# Redesigning an antibody against a Dabb family protein

The target was a Dabb family protein from Sphingomonadaceae: MFVHIFAFKWKDAATAAHVDAAVRAVVAFRGVVDGLSDVFIGSNVSDNAPEYTTTAAMMFASRQAYDAYVVHPAHVALLDWLVPLIDPIELDFEAVIQDA

The starting antibody Fv, with its heavy chain (HC) and light chain (LC) each numbered sequentially: VH: QVQLVQSGAEVKKPGSSVKVSCKASGGSIKIGSISWVRQAPGQGLEWMGWIFPKADLTNYAQKFQGRVIITADESSNTAYMELNSLKSEDTAVYYCAKLVINVDRRRRGGYFFTLKIWGQGTMVTVSS VL: DIVLTQTPLSLPVSLGDQASISCRSSQSLLDSNGNSNLHWYLQKPGQSPKLLIYKVSNRESGVPDRFSGSGSGTDFTLKISRVEAEDLGVYFCSQSDPDYRYTFGAGTKLELK

In silico complex, binder last:
């Protein structure tokens, strides 16, 4: 399982409508993006790094599913407007899974 | 597949304004952004500003702040750059360039924008 | 503002020579992901600039492997292993900041001896 974690600082030009649109777009990836099993996105409630106000985790069946998501039309459509409004960080990893 | 076609050459007097158009074909002007870059004769490239139409954002280089207006019209699929209070040192070729998302699956952090698609340039000559 | 200094400004070569062009930034170009936002463009006479290399070392589609980029932070190099006639023109380094604002080096003219 491949886990894609990200968080955003929103630039001054970003509005509440932009934040809402980004959250809705990310949630909507579930059911559209093959190999994406779970999406979690919400407000950062930590006192550590509080400037990263939107945080998310996306669970992919494999690294290959994540790689396909990277170029997916829905993801690219989001990035076209989102990227100039954010300073992001990403933390991605192959999950350590208990032996079956 | 996106192509950018700019309006024709212009000759202007000092103190006047110029408005250069940049029409997109094979794709929407709304996707990504349009930057404007100029090049004076025998000189290097100078970024002027950009517009991200879908985010309702513009950004101008400090040198041009207050003199440049960059707009986009979705209905005509055309971006515009207007430069006011022209001087002889504004004589240059003006390029529009589309900032295009690059996706490299072989690279960590995978997404970035580069100035990939350029218009043919518009010569603006400012002379008295 | 970030200043990009290119050396040399003129580089006379014979076809088949190796060519090397330097770009130095007045401040670090590292982003939060550890990548340097330094790009290389070629402008042939009478043409618009064309992207060759993005983020230091990544060749744009259709760019021959005789072009290579290297460097990090403040010091960057473009190399051409064997110069061909189609490689002649002016090479620009450029940087983009987190707001996609651009600056360009003054250019290096690659020309025949």
């Amino acid at each position: 399982m491949f886990v894609h974690i990200f968080a955003f600082k929103w630039k001054d030009a970003a509005t509440a409508a932009h934040v809402d649109a980004a959250v809705r777009a990310v949630v909507a990836f579930r059911g559209v993006v093959d190999g994406l099993s779970d999406v979690f996105i919400g407000s950062n409630v930590s006192d550590n790094a509080p400037e990263y106000t939107t945080t998310a985790a996306m669970m992919f069946a494999s690294r290959q599913a994540y790689d396909a998501y990277v170029v997916h039309p829905a993801h690219v459509a989001l990035l076209d407007w989102l990227v100039p409004l954010i300073d992001p960080i990403e933390l991605d990893f192959e999950a350590v899974i208990q032996d079956a | 597949q996106v192509q950018l076609v700019q309006s024709g050459a212009e000759v202007k007097k000092p103190g006047s304004s110029v408005k250069v158009s940049c029409k997109a074909s094979g794709g929407s002007i709304k996707i990504g952004s349009i930057s404007w870059v100029r090049q004076a004769p025998g000189q290097g490239l100078e970024w002027m500003g950009w517009i991200f139409p879908k985010a309702d954002l513009t950004n101008y280089a400090q040198k041009f702040q207050g003199r440049v207006i960059i707009t986009a019209d979705e209905s005509s699929n055309t971006a515009y750059m207007e430069l006011n209070s022209l001087k002889s040192e504004d004589t240059a070729v003006y390029y529009c360039a589309k900032l295009v998302i690059n996706v490299d699956r072989r690279r960590r952090g995978g997404y970035f924008f580069t100035l990939k698609i350029w218009g043919q340039g518009t010569m603006v000559t400012v002379s008295s | 503002d970030i200043v990009l200094t290119q050396t040399p400004l003129s580089l006379p070569v014979s076809l088949g020579d190796q060519a090397s062009i330097s770009c130095r930034s007045s401040q670090s170009l590292l982003d939060s992901n550890g990548n340097s936002n330094l790009h290389w463009y070629l402008q042939k006479p009478g043409q618009s600039p064309k992207l060759l290399i993005y983020k230091v070392s990544n060749r744009e589609s259709g760019v021959p492997d005789r072009f290579s980029g290297s460097g990090s932070g403040t010091d960057f190099t473009l190399k051409i292993s064997r110069v061909e006639a189609e490689d002649l023109g002016v090479y620009f380094c450029s940087q983009s900041d987190p707001d996609y604002r651009y600056t360009f080096g003054a250019g290096t003219k690659l020309e025949l001896k």

Every structure here was predicted, and every verdict on binding was computed from those models rather than measured.

## Design 1: HC aspartate 56 to glycine and leucine 57 to alanine

Both mutations fell in CDR-H2. HC Asp56 had no consistent contact with the target, while HC Leu57 rested against the target's Ala13 and Pro84.

Predicted binding was essentially unchanged, and the starting design remained the parent. HC Gly56 stayed clear of the target, and HC Ala57 only grazed its Leu85. The leucine's contacts were apparently dispensable.

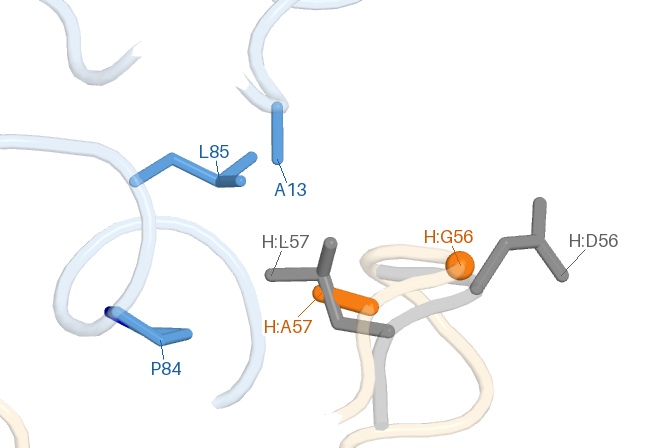
HC leucine 57 to alanine and aspartate 56 to glycine near the target's Ala13, Pro84 and Leu85, with old side chains in gray, new ones in orange and target residues in blue. Here and below, any dashes link polar atoms that lie close in one sampled model; some don't hold up in repeat predictions, and the text doesn't count them.

## Design 2: HC glycine 109 to lysine and phenylalanine 113 to methionine; LC aspartate 99 to glutamate and tyrosine 100 to asparagine

In the CDR3 loops, HC Phe113 and LC Tyr100 both leaned on the target's Val83, and LC Asp99 formed a salt bridge with its Lys11. HC Gly109 had no regular partner.

Predicted affinity stayed about level, so the parent was kept. HC Met113 covered the target's Val83 and Pro84, but LC Glu99 only brushed Lys11, and neither HC Lys109 nor LC Asn100 engaged. Elsewhere, HC Ile101 gained contact with the target's Asp80 and Val83 while CDR-H2 loosened. Gains and losses may have cancelled.

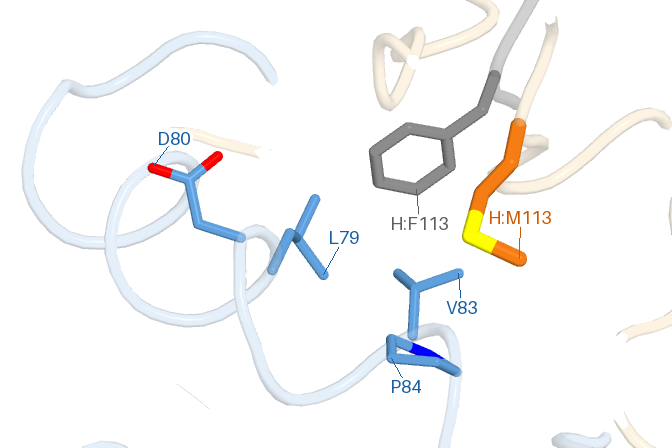
HC phenylalanine 113 to methionine beside the target's Leu79, Asp80, Val83 and Pro84.

## Design 3: HC phenylalanine 52 to leucine and tyrosine 111 to valine

HC Phe52, in CDR-H2, lay against the target's Pro84. HC Tyr111, in CDR-H3, lay against its Leu79.

Predicted binding was weaker, and both mutations were dropped. The antibody could not be placed reliably, leaving no new contacts to interpret. Smaller aliphatic side chains may cover this helical surface less well than flat rings, though either change could have been responsible.

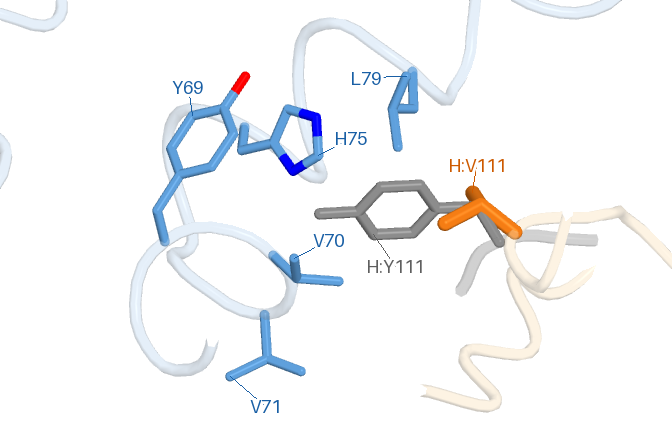
HC tyrosine 111 to valine with the target's Tyr69, Val70, Val71, His75 and Leu79.

## Design 4: HC tyrosine 111 to valine and LC aspartate 99 to leucine

This pair replaced the HC tyrosine touching the target's Leu79 and the LC aspartate paired with its Lys11.

The result was lower predicted affinity, and the parent stood. The binding position was again uncertain. Leucine cannot form a salt bridge, but the HC valine had now appeared in two weaker designs and was just as plausible a cause.

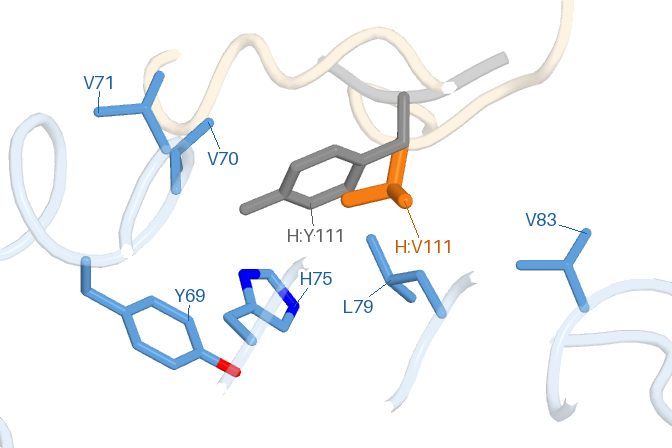
HC tyrosine 111 to valine, with the variant laid onto the parent's pose, near the target's Tyr69, Val70, Val71, His75, Leu79 and Val83.

## Design 5: HC phenylalanine 52 to isoleucine, arginine 105 to phenylalanine and phenylalanine 113 to tyrosine; LC aspartate 99 to alanine

All four original residues touched the target: HC Phe52 at Pro84, HC Arg105 at Val71, HC Phe113 at Val83 and LC Asp99 at Lys11.

Together the mutations reduced predicted binding, and none was kept. No dependable arrangement of the complex emerged. Losing the ring at HC 52 or the charge at LC 99 would fit the earlier results, but the four effects could not be separated.

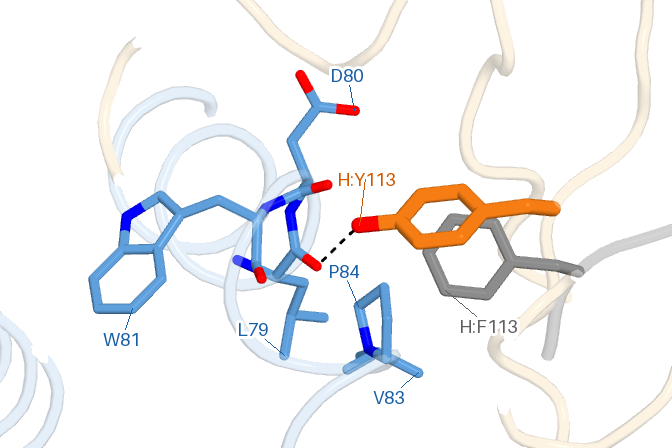
HC phenylalanine 113 to tyrosine alongside the target's Leu79, Asp80, Trp81, Val83 and Pro84.

## Design 6: HC phenylalanine 52 to leucine and LC aspartate 99 to phenylalanine

Here the HC ring over the target's Pro84 became aliphatic, and the LC partner of its Lys11 became aromatic.

Predicted binding came out weaker, leaving the parent in place. The model offered no trustworthy pose. Aromatic rings stack well on proline and carboxylates complement lysine, so the design may have given up two useful pairings.

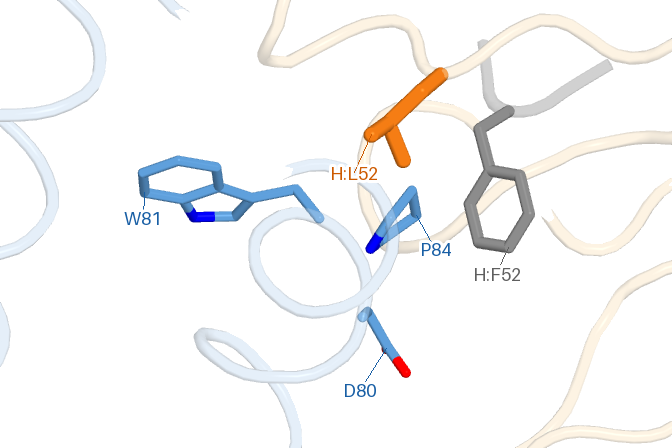
HC phenylalanine 52 to leucine next to the target's Asp80, Trp81 and Pro84.

## Design 7: HC leucine 57 to valine and LC proline 98 to lysine

HC Leu57 contacted the target's Ala13 and Pro84. LC Pro98, in CDR-L3, hydrogen-bonded through its backbone to the target's Lys11.

Predicted binding improved, and this design became the parent. HC Val57 lightly touched the target's Ala13 and Leu85, while LC Lys98 sat close to the similarly charged Lys11. Lighter packing and a potential repulsion do not explain the gain.

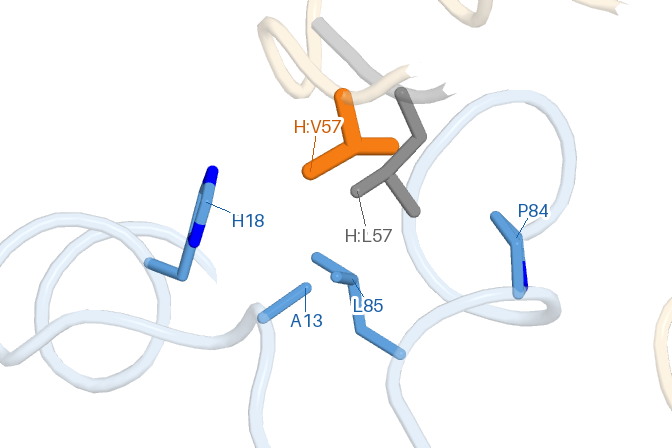
HC leucine 57 to valine among the target's Ala13, His18, Pro84 and Leu85.

## Design 8: HC isoleucine 31 to threonine and arginine 105 to alanine

HC Ile31, in CDR-H1, sat against the target's Asp80. In the new parent, HC Arg105 only skimmed the target's Val71.

Predicted affinity was higher, and both mutations were carried forward. HC Thr31 kept a faint contact with Asp80. HC Ala105 settled against the target's Asp67 and Val70, and HC Val103 reached its Val76. Removing the long arginine may have let CDR-H3 fit more closely, and threonine may be a better neighbor for an acid than isoleucine.

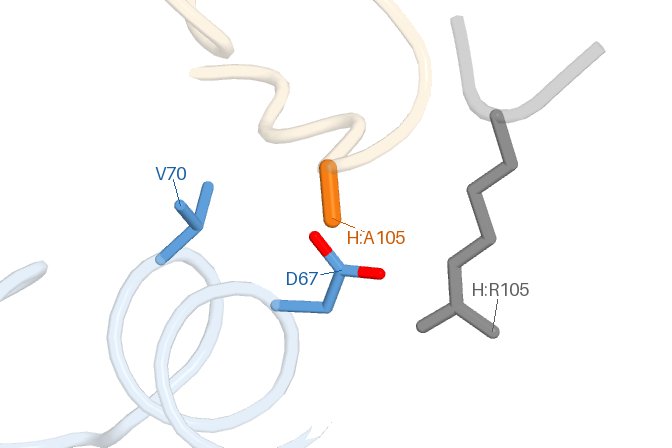
HC arginine 105 to alanine by the target's Asp67 and Val70, with the old binder laid onto the new pose.

## Design 9: HC phenylalanine 52 to tryptophan and alanine 105 to asparagine

HC Phe52 still covered the target's Pro84, and HC Ala105 met its Asp67 and Val70.

There was no clear change in predicted binding, so design 8 remained the parent. HC Trp52 retained Pro84, pressed against the target's Asp80 and hydrogen-bonded to that residue's backbone. HC Asn105 kept only marginal contact with Asp67. A larger ring seemed acceptable at HC 52, although any benefit may have been offset at HC 105.

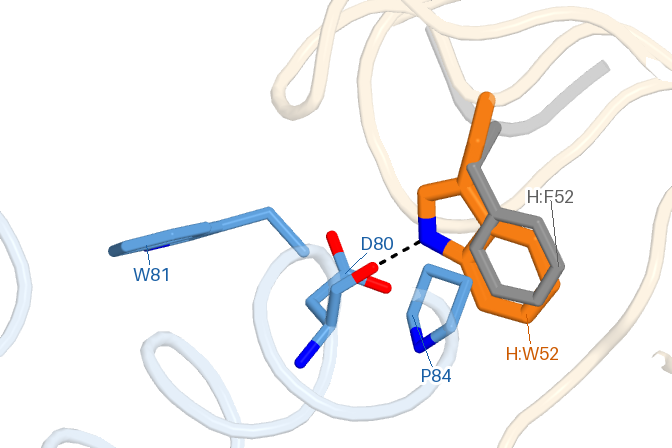
HC phenylalanine 52 to tryptophan with the target's Asp80, Trp81 and Pro84.

## Design 10: HC alanine 105 to proline and glycine 110 to serine

Both CDR-H3 residues faced the target's Val70. HC Ala105 rested on it and on Asp67, whereas HC Gly110 just reached it.

Predicted binding was effectively unchanged, and neither mutation was adopted. HC Pro105 preserved the alanine's contacts and added a backbone hydrogen bond to the target's Arg63, while HC Ser110 sat more firmly on Val70. Extra contact in this region seemed to be worth little.

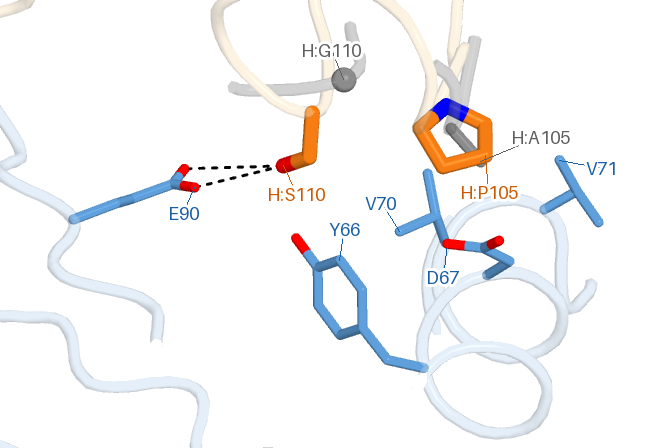
HC alanine 105 to proline and glycine 110 to serine near the target's Tyr66, Asp67, Val70, Val71 and Glu90.

## Design 11: HC serine 33 to glycine and isoleucine 101 to leucine; LC asparagine 37 to tyrosine and tyrosine 100 to glutamine

HC Ile101 touched the target's Leu79, and LC Tyr100 its Val83. HC Ser33 and LC Asn37, in the CDR1 loops, made no lasting contact.

Predicted binding was much stronger, making this the new parent. HC Leu101 spanned the target's Val76 and Leu79, HC Tyr111 gained its His75, and HC Phe113 gained its Asp80. HC Gly33 and LC Tyr37 stayed off the target, and LC Gln100 only grazed Val83.

Meanwhile, HC Val103 and Ala105 lost packing against the target's Val70, Val71 and Val76. CDR-H3 may have found a better seat around the target's Leu79, but no single mutation can take the credit.

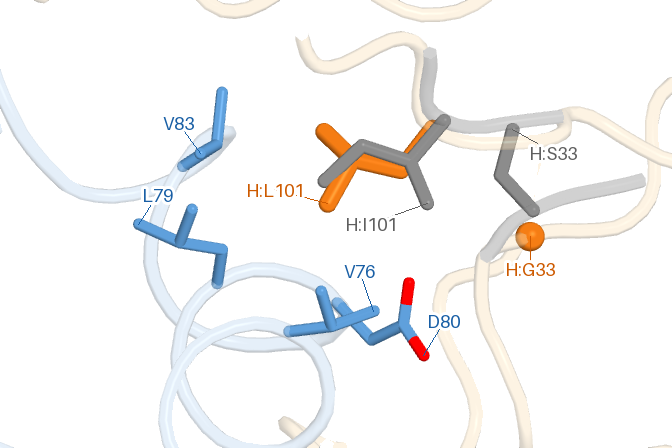
HC isoleucine 101 to leucine and serine 33 to glycine with the target's Val76, Leu79, Asp80 and Val83.

## Design 12: HC valine 57 to isoleucine, leucine 101 to proline, alanine 105 to glycine and tyrosine 111 to histidine

In this parent, HC Val57 met the target's Leu85, HC Leu101 its Val76 and Leu79, and HC Tyr111 its His75 and Leu79. HC Ala105 lightly touched the target's Arg63, Asp67 and Val70.

Predicted affinity was far lower, and the mutations were discarded. HC Pro101 contacted the target's Asp80 instead, and HC His111 hydrogen-bonded to its Glu90. HC Ile57 added Pro84, while HC Gly105 only skimmed Asp67. Positions 101 and 111 had both let go of the target's Leu79, a hydrophobic loss that the new contacts probably could not repay.

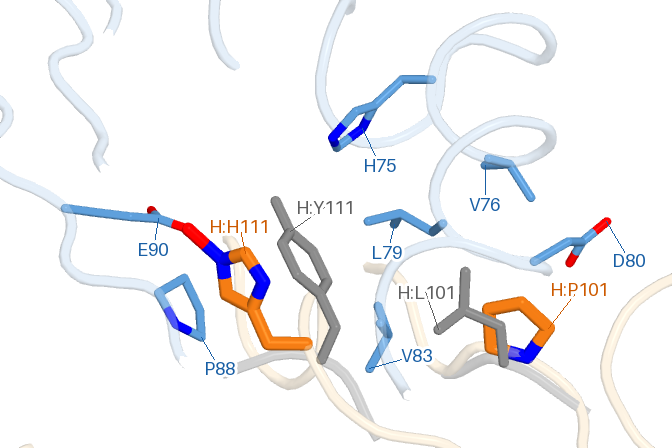
HC tyrosine 111 to histidine and leucine 101 to proline amid the target's His75, Val76, Leu79, Asp80, Val83, Pro88 and Glu90.

## Design 13: HC glycine 32 to tyrosine and leucine 101 to isoleucine

HC Gly32 was in slight contact with the target's Asp80, and HC Leu101 bridged its Val76 and Leu79.

This pair reduced predicted binding, so the parent was retained. HC Tyr32 found no stable partner. HC Ile101 kept Leu79 but traded Val76 for Val83, and HC Val57 lost the target's Leu85. Leucine's branching may fit this spot better, or the bulky tyrosine may have disturbed CDR-H1.

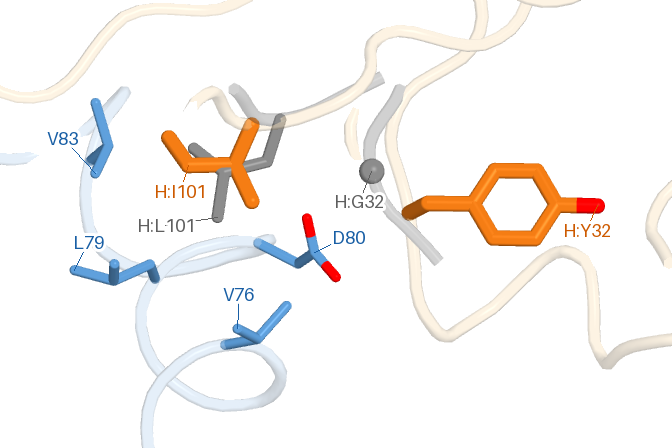
HC leucine 101 to isoleucine and glycine 32 to tyrosine near the target's Val76, Leu79, Asp80 and Val83.

## Design 14: HC alanine 55 to phenylalanine and glycine 109 to asparagine

HC Ala55 nestled against the target's Trp81 and Leu85, with a backbone hydrogen bond to its His18. HC Gly109 brushed the target's Glu90.

Predicted binding was much weaker, and the parent held. HC Phe55 touched His18 and Trp81 but lost both the hydrogen bond and Leu85. HC Asn109 only grazed the target's Pro88 and Glu90. The ring was probably too large to let CDR-H2 sit close, although an effect of the asparagine cannot be excluded.

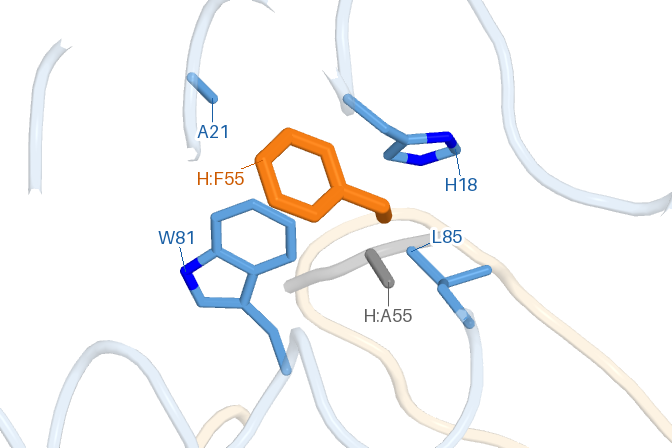
HC alanine 55 to phenylalanine beside the target's His18, Ala21, Trp81 and Leu85.

## Design 15: HC glycine 32 to alanine, phenylalanine 52 to isoleucine, lysine 54 to tyrosine and tyrosine 111 to phenylalanine

HC Gly32 skimmed the target's Asp80, HC Phe52 covered its Pro84, and HC Lys54 lay along its Trp81. HC Tyr111 contacted the target's His75 and Leu79.

Predicted binding was sharply reduced, and nothing was carried forward. HC Ile52, Tyr54 and Phe111 all kept their predecessors' partners, and Ile52 added Trp81. HC Ala32 lost Asp80, and LC Lys98 lost a backbone hydrogen bond to the target's Lys11. These modest shifts do not readily explain so large a drop, though losing the ring at HC 52 fits the earlier pattern.

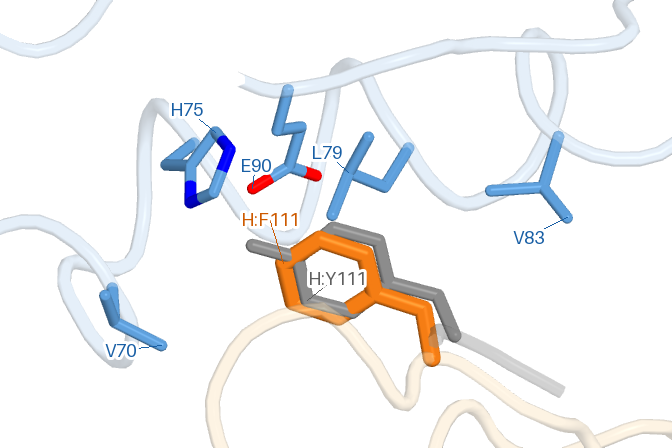
HC tyrosine 111 to phenylalanine with the target's Val70, His75, Leu79, Val83 and Glu90.

## The final design

Design 11 was the best overall, with a confidently modelled interface and far stronger predicted binding than the start. It carried HC Thr31, Gly33, Val57, Leu101 and Ala105, together with LC Tyr37, Lys98 and Gln100.

Its sequence was: VH: QVQLVQSGAEVKKPGSSVKVSCKASGGSIKTGGISWVRQAPGQGLEWMGWIFPKADVTNYAQKFQGRVIITADESSNTAYMELNSLKSEDTAVYYCAKLVLNVDARRRGGYFFTLKIWGQGTMVTVSS VL: DIVLTQTPLSLPVSLGDQASISCRSSQSLLDSNGNSYLHWYLQKPGQSPKLLIYKVSNRESGVPDRFSGSGSGTDFTLKISRVEAEDLGVYFCSQSDKDQRYTFGAGTKLELK

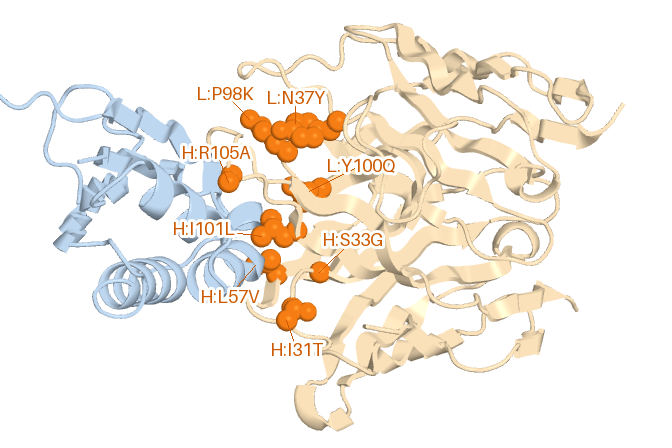
The whole final complex, with the target in pale blue, the binder in pale orange and side chains that differ from the start as orange spheres.

## What this target wants from a binder

The predictions favor hydrophobic coverage of the target's helical surface from His75 to Leu85. In CDR-H3, that means leucine at HC 101 against Val76 and Leu79, tyrosine at HC 111 against His75 and Leu79, and phenylalanine at HC 113 against Asp80 and Val83. Methionine at HC 113 was tolerated in one combination.

In CDR-H2, they favor an aromatic ring at HC 52, joining HC Trp50 on the target's Pro84. A small residue at HC 55 fits against the target's Trp81 and Leu85 while its backbone bonds to His18, flanked by HC Lys54 on Trp81 and HC Val57 on Leu85.

The light chain supplies complementary charges. In the final model, LC Asp99 paired with the target's Lys11, while LC Lys98 formed a salt bridge with Asp87 and a backbone hydrogen bond to Lys11.

The predictions argue against aliphatic residues at HC 52, bulk at HC 55, replacing HC Gly32, uncharged residues at LC 99 and giving up contact with the target's Leu79. Extra contacts around the target's Asp67 to Val71 offered no consistent benefit. Because every design changed several residues at once, these preferences remain inferences from combinations.